# Shaping a nanobody against a thioredoxin domain-containing protein

Target, a thioredoxin domain-containing protein from Bacillaceae, or possibly one domain of it: MNNQTTINKAIYTFTPLCGTCQLAGKMLDIAKEVLPNASLEKVNLNYAKELAEEYQIQSVPCLILIKDNQPIEKIYAFHSVPYLVDQLKRITE

Starting binder, a nanobody (VHH) of 125 residues: QVQLQESGGGLVQAGGSLRLSCAASGGTISRYVMGWFRQAPGKEREFVAASSRRLGFTYYADSVRGRFTISRDNAKNTVYLEMNSLKPEDTAVYYCAAAKSLSGLKLKEEDVDFWGQGTQVTVSS

The target site includes a helical stretch bearing Glu50, Leu51, Glu53, Glu54 and Tyr55, and strand residues Ile11, Ile66 and Gln70 through Lys74. Asn3, Ile7, Gln56 and Asn69 lie in loops. Residues are numbered sequentially along each chain, without an antibody numbering scheme.

All structures and binding effects described here are computed predictions, and none has been measured. Each variant makes one change to the reference, the best design so far. The first reference is the starting nanobody, which the model cannot place on the target with confidence.

## The three binding loops

Problem: How does L102F, which puts an aromatic ring in the binder's CDR3, affect predicted binding?

Solution: The variant is less likely to bind, by the model. Neither Leu102 nor the bulkier Phe102 gives a reliable pose, so no contact explains the drop. Leucine stays.

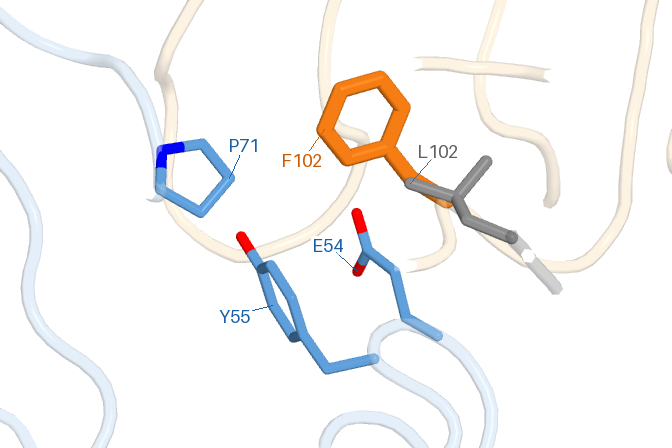
The L102F change near Glu54, Tyr55 and Pro71, with the old side chain gray, the new one orange and target residues blue. Throughout, dashed lines are the polar contacts of just the one model drawn; the text goes by what most predictions agree on, which may be fewer bonds.

Problem: What follows from V33R, which adds a positive charge to CDR1?

Solution: The model rates binding as less likely. Arginine might seem a natural partner for a site rich in glutamate, but the placement remains uncertain and no salt bridge can be established. Val33 is kept.

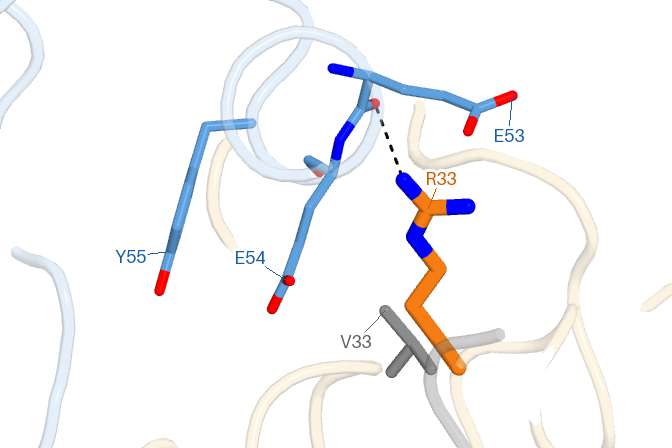
The V33R change with target Glu53, Glu54 and Tyr55.

Problem: In CDR2, R54H trades a long, charged side chain for a ring. How does it fare?

Solution: This variant is predicted to be less likely to bind. With no dependable pose for either Arg54 or His54, the cause is unclear, and the reference stands.

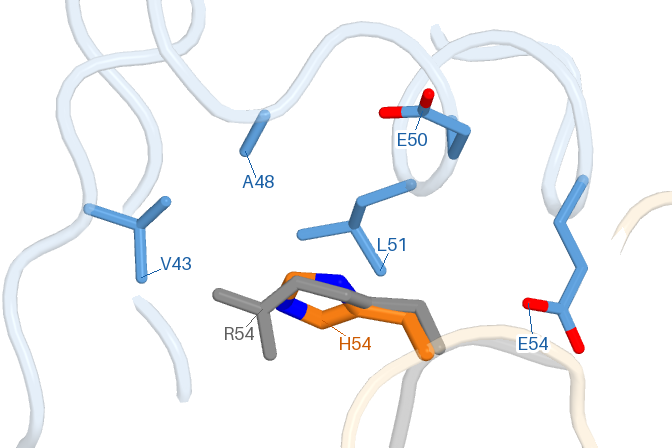
The R54H change with target Glu50, Leu51 and Glu54.

Problem: What does V33I, one extra carbon in CDR1, do?

Solution: The computed likelihood of binding is about the same. A pose does emerge, with Ile33 resting against target Glu54, but it brings no clear advantage over valine and the change is not kept.

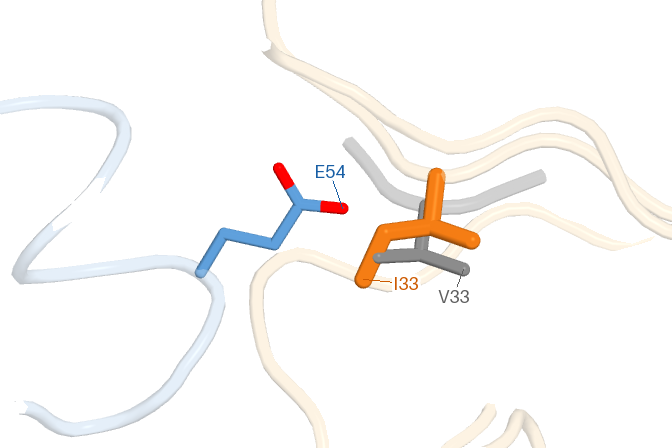
The V33I change with target Glu54.

Problem: How does CDR3 respond to the negative charge of L102E?

Solution: By the model, binding becomes less likely. Glu102, like the leucine it replaces, yields no trustworthy pose. Repulsion from the acidic site is conceivable, though no contact demonstrates it. Leu102 remains.

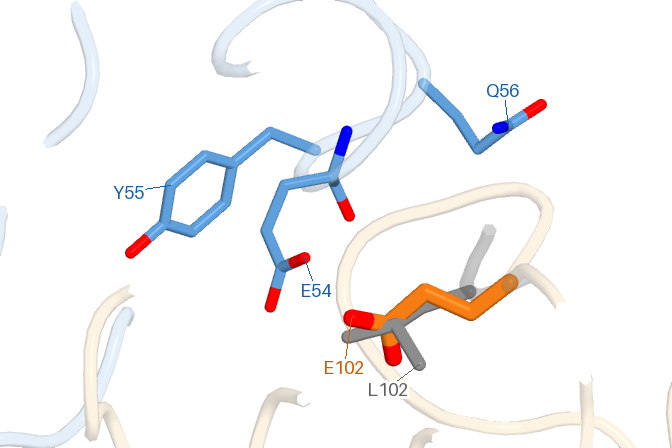
The L102E change with target Glu54, Tyr55 and Gln56.

Problem: What happens when Y59G removes a side chain from CDR2?

Solution: The model finds this variant less likely to bind. Glycine gives up an aromatic surface and loosens the backbone, but the pose is unresolved before and after, so either explanation is a guess. Tyr59 stays.

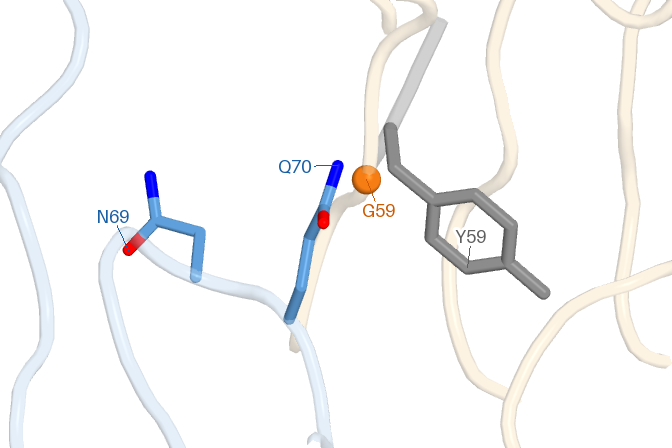
The Y59G change with target Asn69 and Gln70.

Problem: What comes of L105M, a more flexible nonpolar side chain in CDR3?

Solution: Predicted binding is about as likely as before. The variant acquires a pose in which Met105 lies against target Tyr55 and the strand from Pro71 to Lys74. Methionine appears to fit there, but it does not displace the reference.

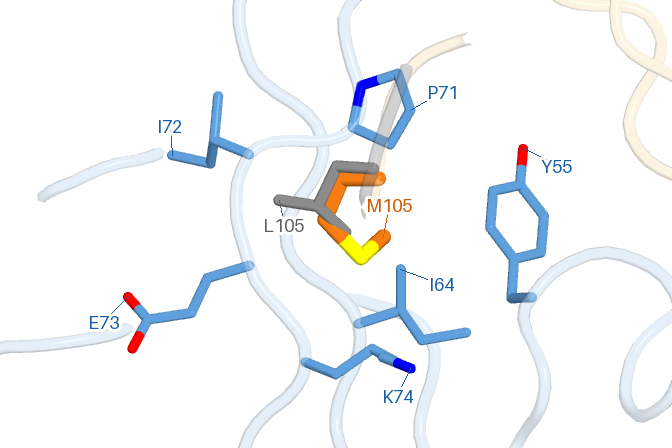
The L105M change with target Tyr55 and Pro71 through Lys74.

Problem: How does L105F, an aromatic ring at the same position, compare with the reference?

Solution: It is less likely to bind, according to the model. As with the reference, no firm pose is found. A rigid ring may be harder to accommodate than an aliphatic chain, although no contacts confirm this. Leu105 is retained.

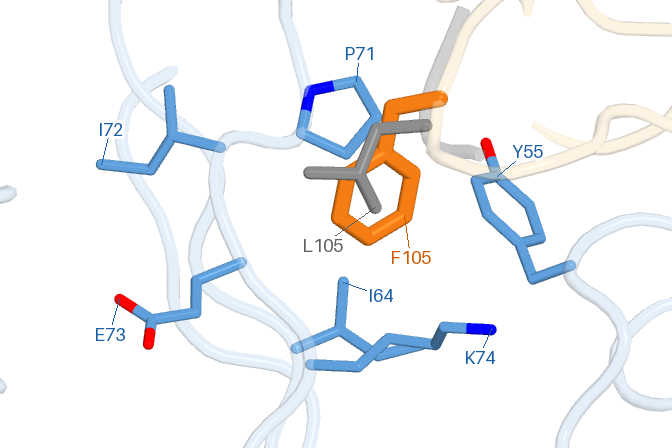
The L105F change with target Tyr55, Ile64 and Pro71 through Lys74.

## CDR2 along the helix and neighboring loops

Problem: What is the effect of R54S, which puts a small hydroxyl side chain in CDR2?

Solution: The variant is far more likely to bind, by the model, and becomes the reference. Where Arg54 gave no settled pose, binder Ser54 nestles against target Glu50 and Leu51 and hydrogen bonds to target Glu54 through both backbone and side chain. Since histidine did not help, simply removing arginine seems insufficient. A small polar residue probably lets the loop approach the helix closely.

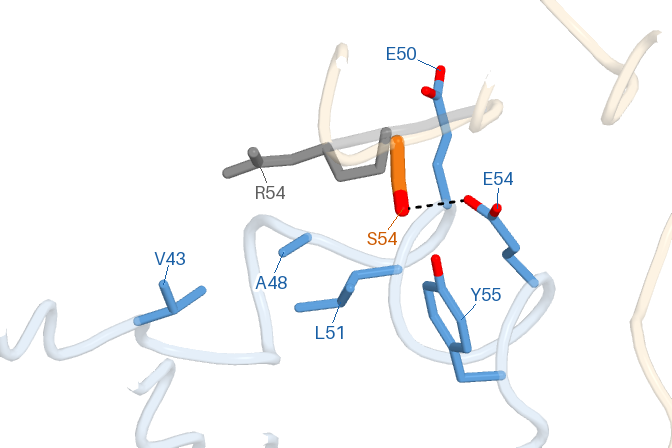
The R54S change with target Glu50, Leu51, Glu54 and Tyr55.

Problem: How does T58Y, a larger side chain in CDR2, perform against this reference?

Solution: The model sees little difference in the chance of binding. Thr58 only grazes target Asn69, whereas Tyr58 meets target Gln4 with packing and a backbone hydrogen bond. Binder Phe57 also reaches target Ile7. These added contacts bring no clear benefit, so Thr58 stays.

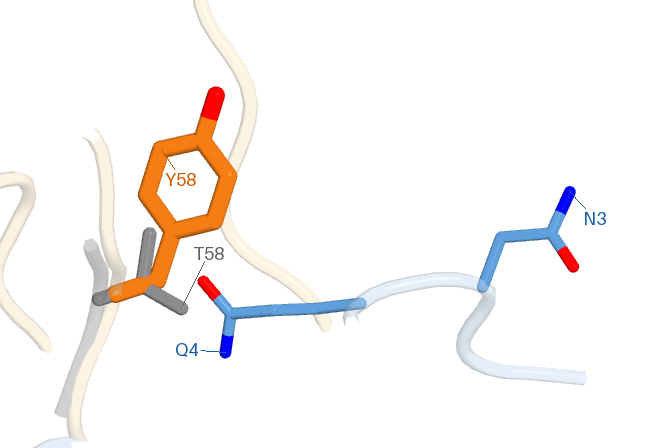
The T58Y change with target Asn3 and Gln4.

Problem: Next door, F57L exchanges a ring for a branched chain. What results?

Solution: Binding is more likely in the model, and Leu57 is carried forward. It keeps the contacts of Phe57 with target Ile66, Asn69 and Pro71 and adds Ile7. Elsewhere, binder Tyr60 gains contact with target Gln4, while binder Ser52 loses its hydrogen bond to target Glu54. Leucine may simply match this largely nonpolar patch better than a flat ring does.

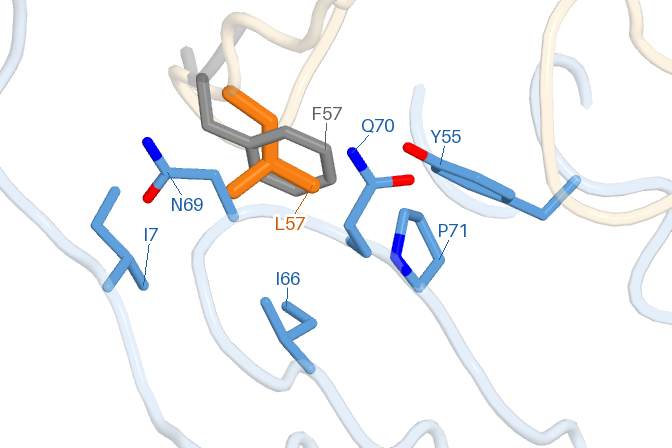
The F57L change with target Ile7, Ile66, Asn69 and Pro71.

## CDR3 between the helix and the strand

Problem: What does removing a CDR3 hydroxyl with S101A do?

Solution: The modelled chance of binding hardly moves. Ser101 touches target Glu54 and Gln56 and hydrogen bonds to the latter, while Ala101 only leans on Gln56. That bond therefore seems dispensable, perhaps because water can serve in its place. The reference keeps serine.

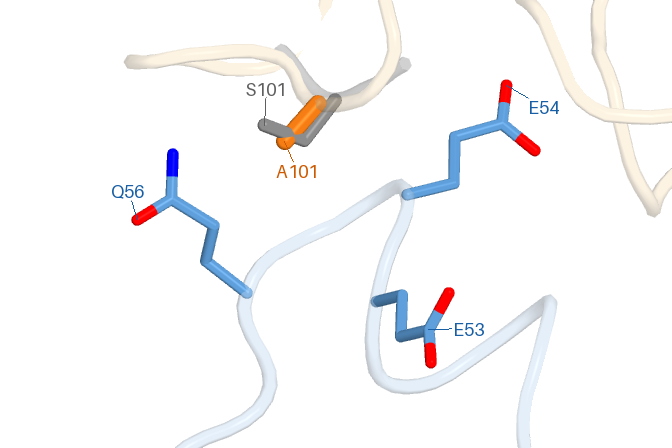
The S101A change with target Glu53, Glu54 and Gln56.

Problem: L105I moves the branch point of a CDR3 side chain. How does that play out?

Solution: The variant is about as likely to bind, by the model. Ile105 covers the same target strand as Leu105, Pro71 to Lys74, and also reaches Tyr55. Binder Tyr59 gains contact with target Pro71, but binder Leu102 loses its backbone hydrogen bond to target Gln56. These shifts may offset each other, and Leu105 remains.

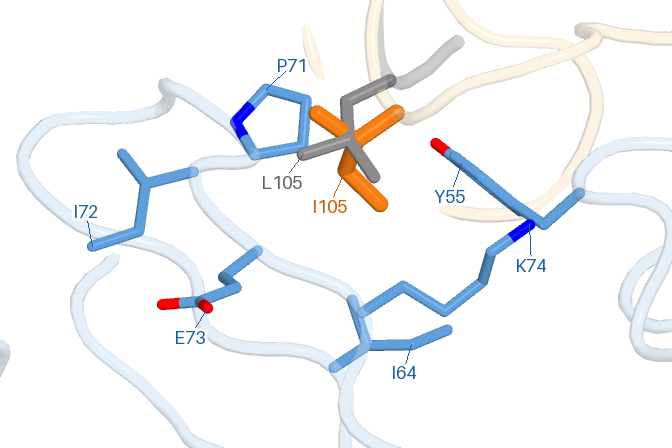
The L105I change with target Tyr55 and Pro71 through Lys74.

Problem: What happens when L102S makes a CDR3 residue small and polar?

Solution: The prediction shifts toward less likely binding. Ser102 preserves the hydrogen bond between its backbone and that of target Glu54. It loses the leucine's packing against Glu54 and Tyr55, along with the backbone bond to Gln56. With phenylalanine and glutamate also faring worse earlier, this position seems to need both the shape and the nonpolar character of leucine, which stays.

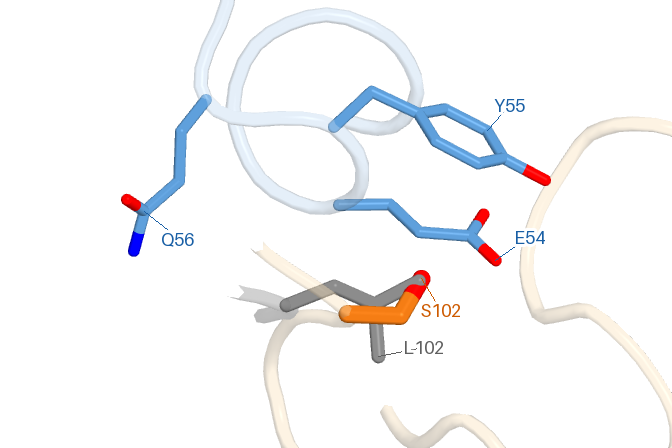
The L102S change with target Glu54, Tyr55 and Gln56.

## The Glu54 and Gln70 sides of the site

Problem: How does R53N, a shorter and neutral residue in CDR2, fare?

Solution: The model makes it less likely to bind. Binder Arg53 lies along target Glu50 and Glu54, forms a salt bridge with Glu53 and bonds to Glu54 through its backbone. Asn53 merely brushes Glu54. Binder Ser52 gains hydrogen bonds to target Glu54 and Tyr55, but these apparently cannot replace the arginine's reach and charge. Arg53 is kept.

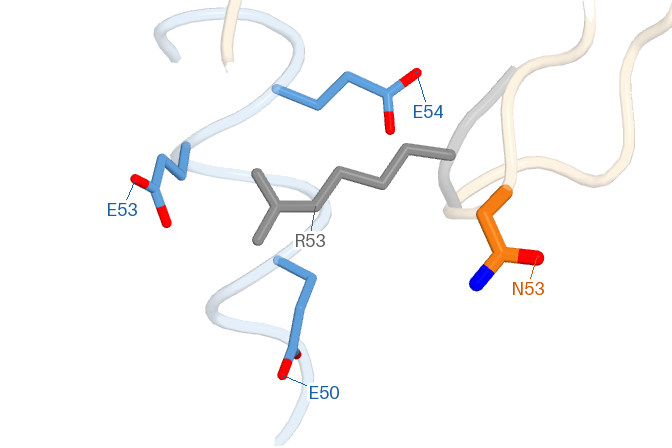
The R53N change with target Glu50, Glu53 and Glu54.

Problem: In CDR3, K106L replaces a charged side chain with a nonpolar one. What follows?

Solution: This variant is more likely to bind, by the model, and takes over as the reference. Lys106 hydrogen bonds to target Gln70, whereas Leu106 packs against it, and binder Tyr60 loses contact with target Gln4. Plausibly, a flexible lysine pays for its bond in lost freedom and lost hydration, while leucine covers the glutamine's carbon chain at less cost.

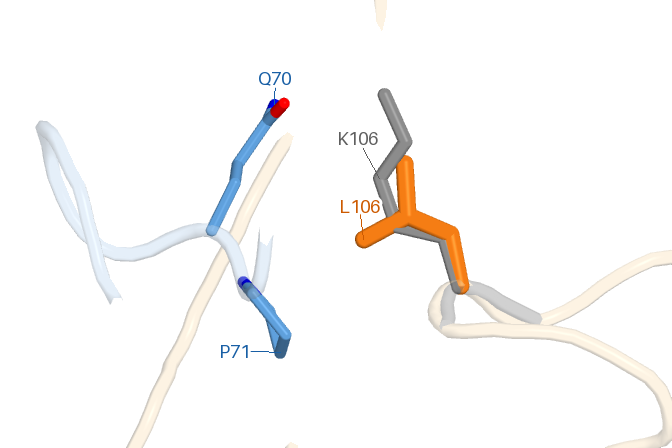
The K106L change with target Gln70 and Pro71.

Problem: What does the extra methyl group of S101T do in CDR3?

Solution: The predicted odds of binding are essentially unchanged. Ser101 contacts target Glu54 and hydrogen bonds to Gln56. Thr101 instead bonds to the backbone of target Glu53 and rests on Gln56. Together with the alanine variant, this suggests that several small residues serve about equally well. Ser101 stays.

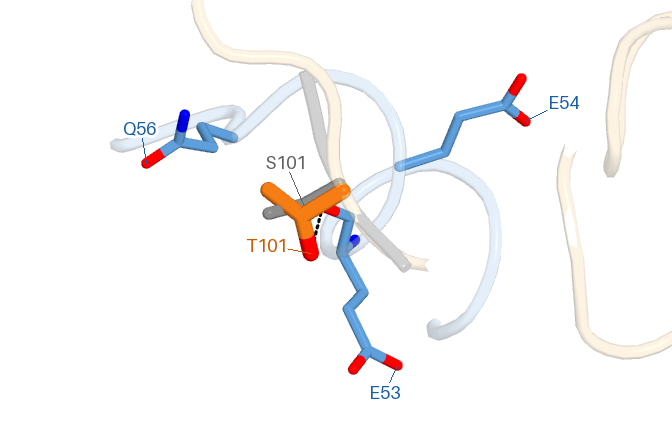
The S101T change with target Glu53, Glu54 and Gln56.

Problem: What is the outcome of S52R, which brings a long, positive side chain into CDR2?

Solution: The variant is far less likely to bind, by the model. Ser52 makes only glancing contact with target Glu54 and Tyr55, yet with Arg52 the complex no longer has a reliable pose. There is probably too little room for arginine, whatever its attraction to nearby glutamates. Serine is retained.

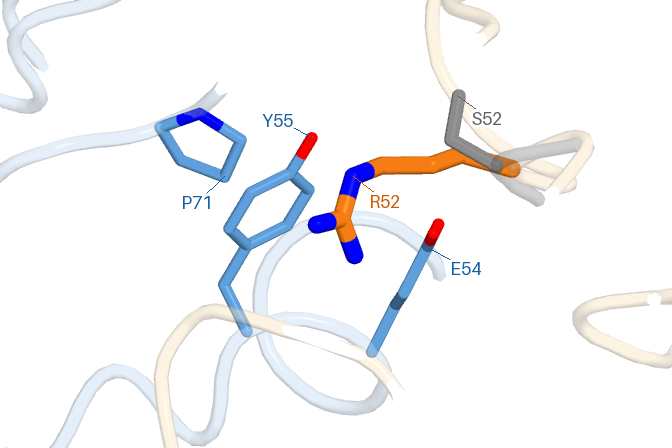
The S52R change with target Glu54, Tyr55 and Pro71.

## The whole interface

The best design overall carries R54S, F57L and K106L. By the model, it is far more likely to bind than the starting nanobody, and its interface is predicted with confidence.

Final sequence: QVQLQESGGGLVQAGGSLRLSCAASGGTISRYVMGWFRQAPGKEREFVAASSRSLGLTYYADSVRGRFTISRDNAKNTVYLEMNSLKPEDTAVYYCAAAKSLSGLLLKEEDVDFWGQGTQVTVSS

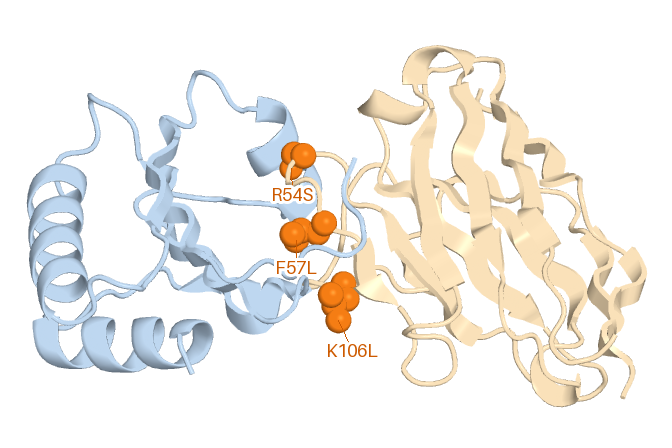
The final complex, with the target pale blue, the binder pale orange and the side chains that differ from the start as orange spheres.

Along the target's acidic helix, the predictions favor a small polar residue at binder position 54, bonding to target Glu54, and a long positive one at position 53, pairing with target Glu53. Binder Lys100 also forms a salt bridge with Glu53, though it was never varied. Position 52 appears to need a small side chain.

Across the more nonpolar surface, the predictions favor aliphatic residues. Binder Leu57 covers target Ile7, Ile66 and Pro71, Leu102 meets Glu54 and Tyr55, and Leu106 lies on Gln70. Binder Leu55, also untested, contacts target Ile11, Leu51 and Tyr55. Position 105, against the strand, accepts leucine, isoleucine or methionine. Position 33 takes valine or isoleucine, and position 101 takes serine, alanine or threonine. Tyr59, beside target Gln70, is preferred to glycine.

The predictions argue against phenylalanine at binder positions 57, 102 and 105, serine or glutamate at 102, histidine at 54 and asparagine at 53. They also discourage adding positive charge merely because the site is acidic: arginine suits position 53, but is disfavored at 33, 52 and 54.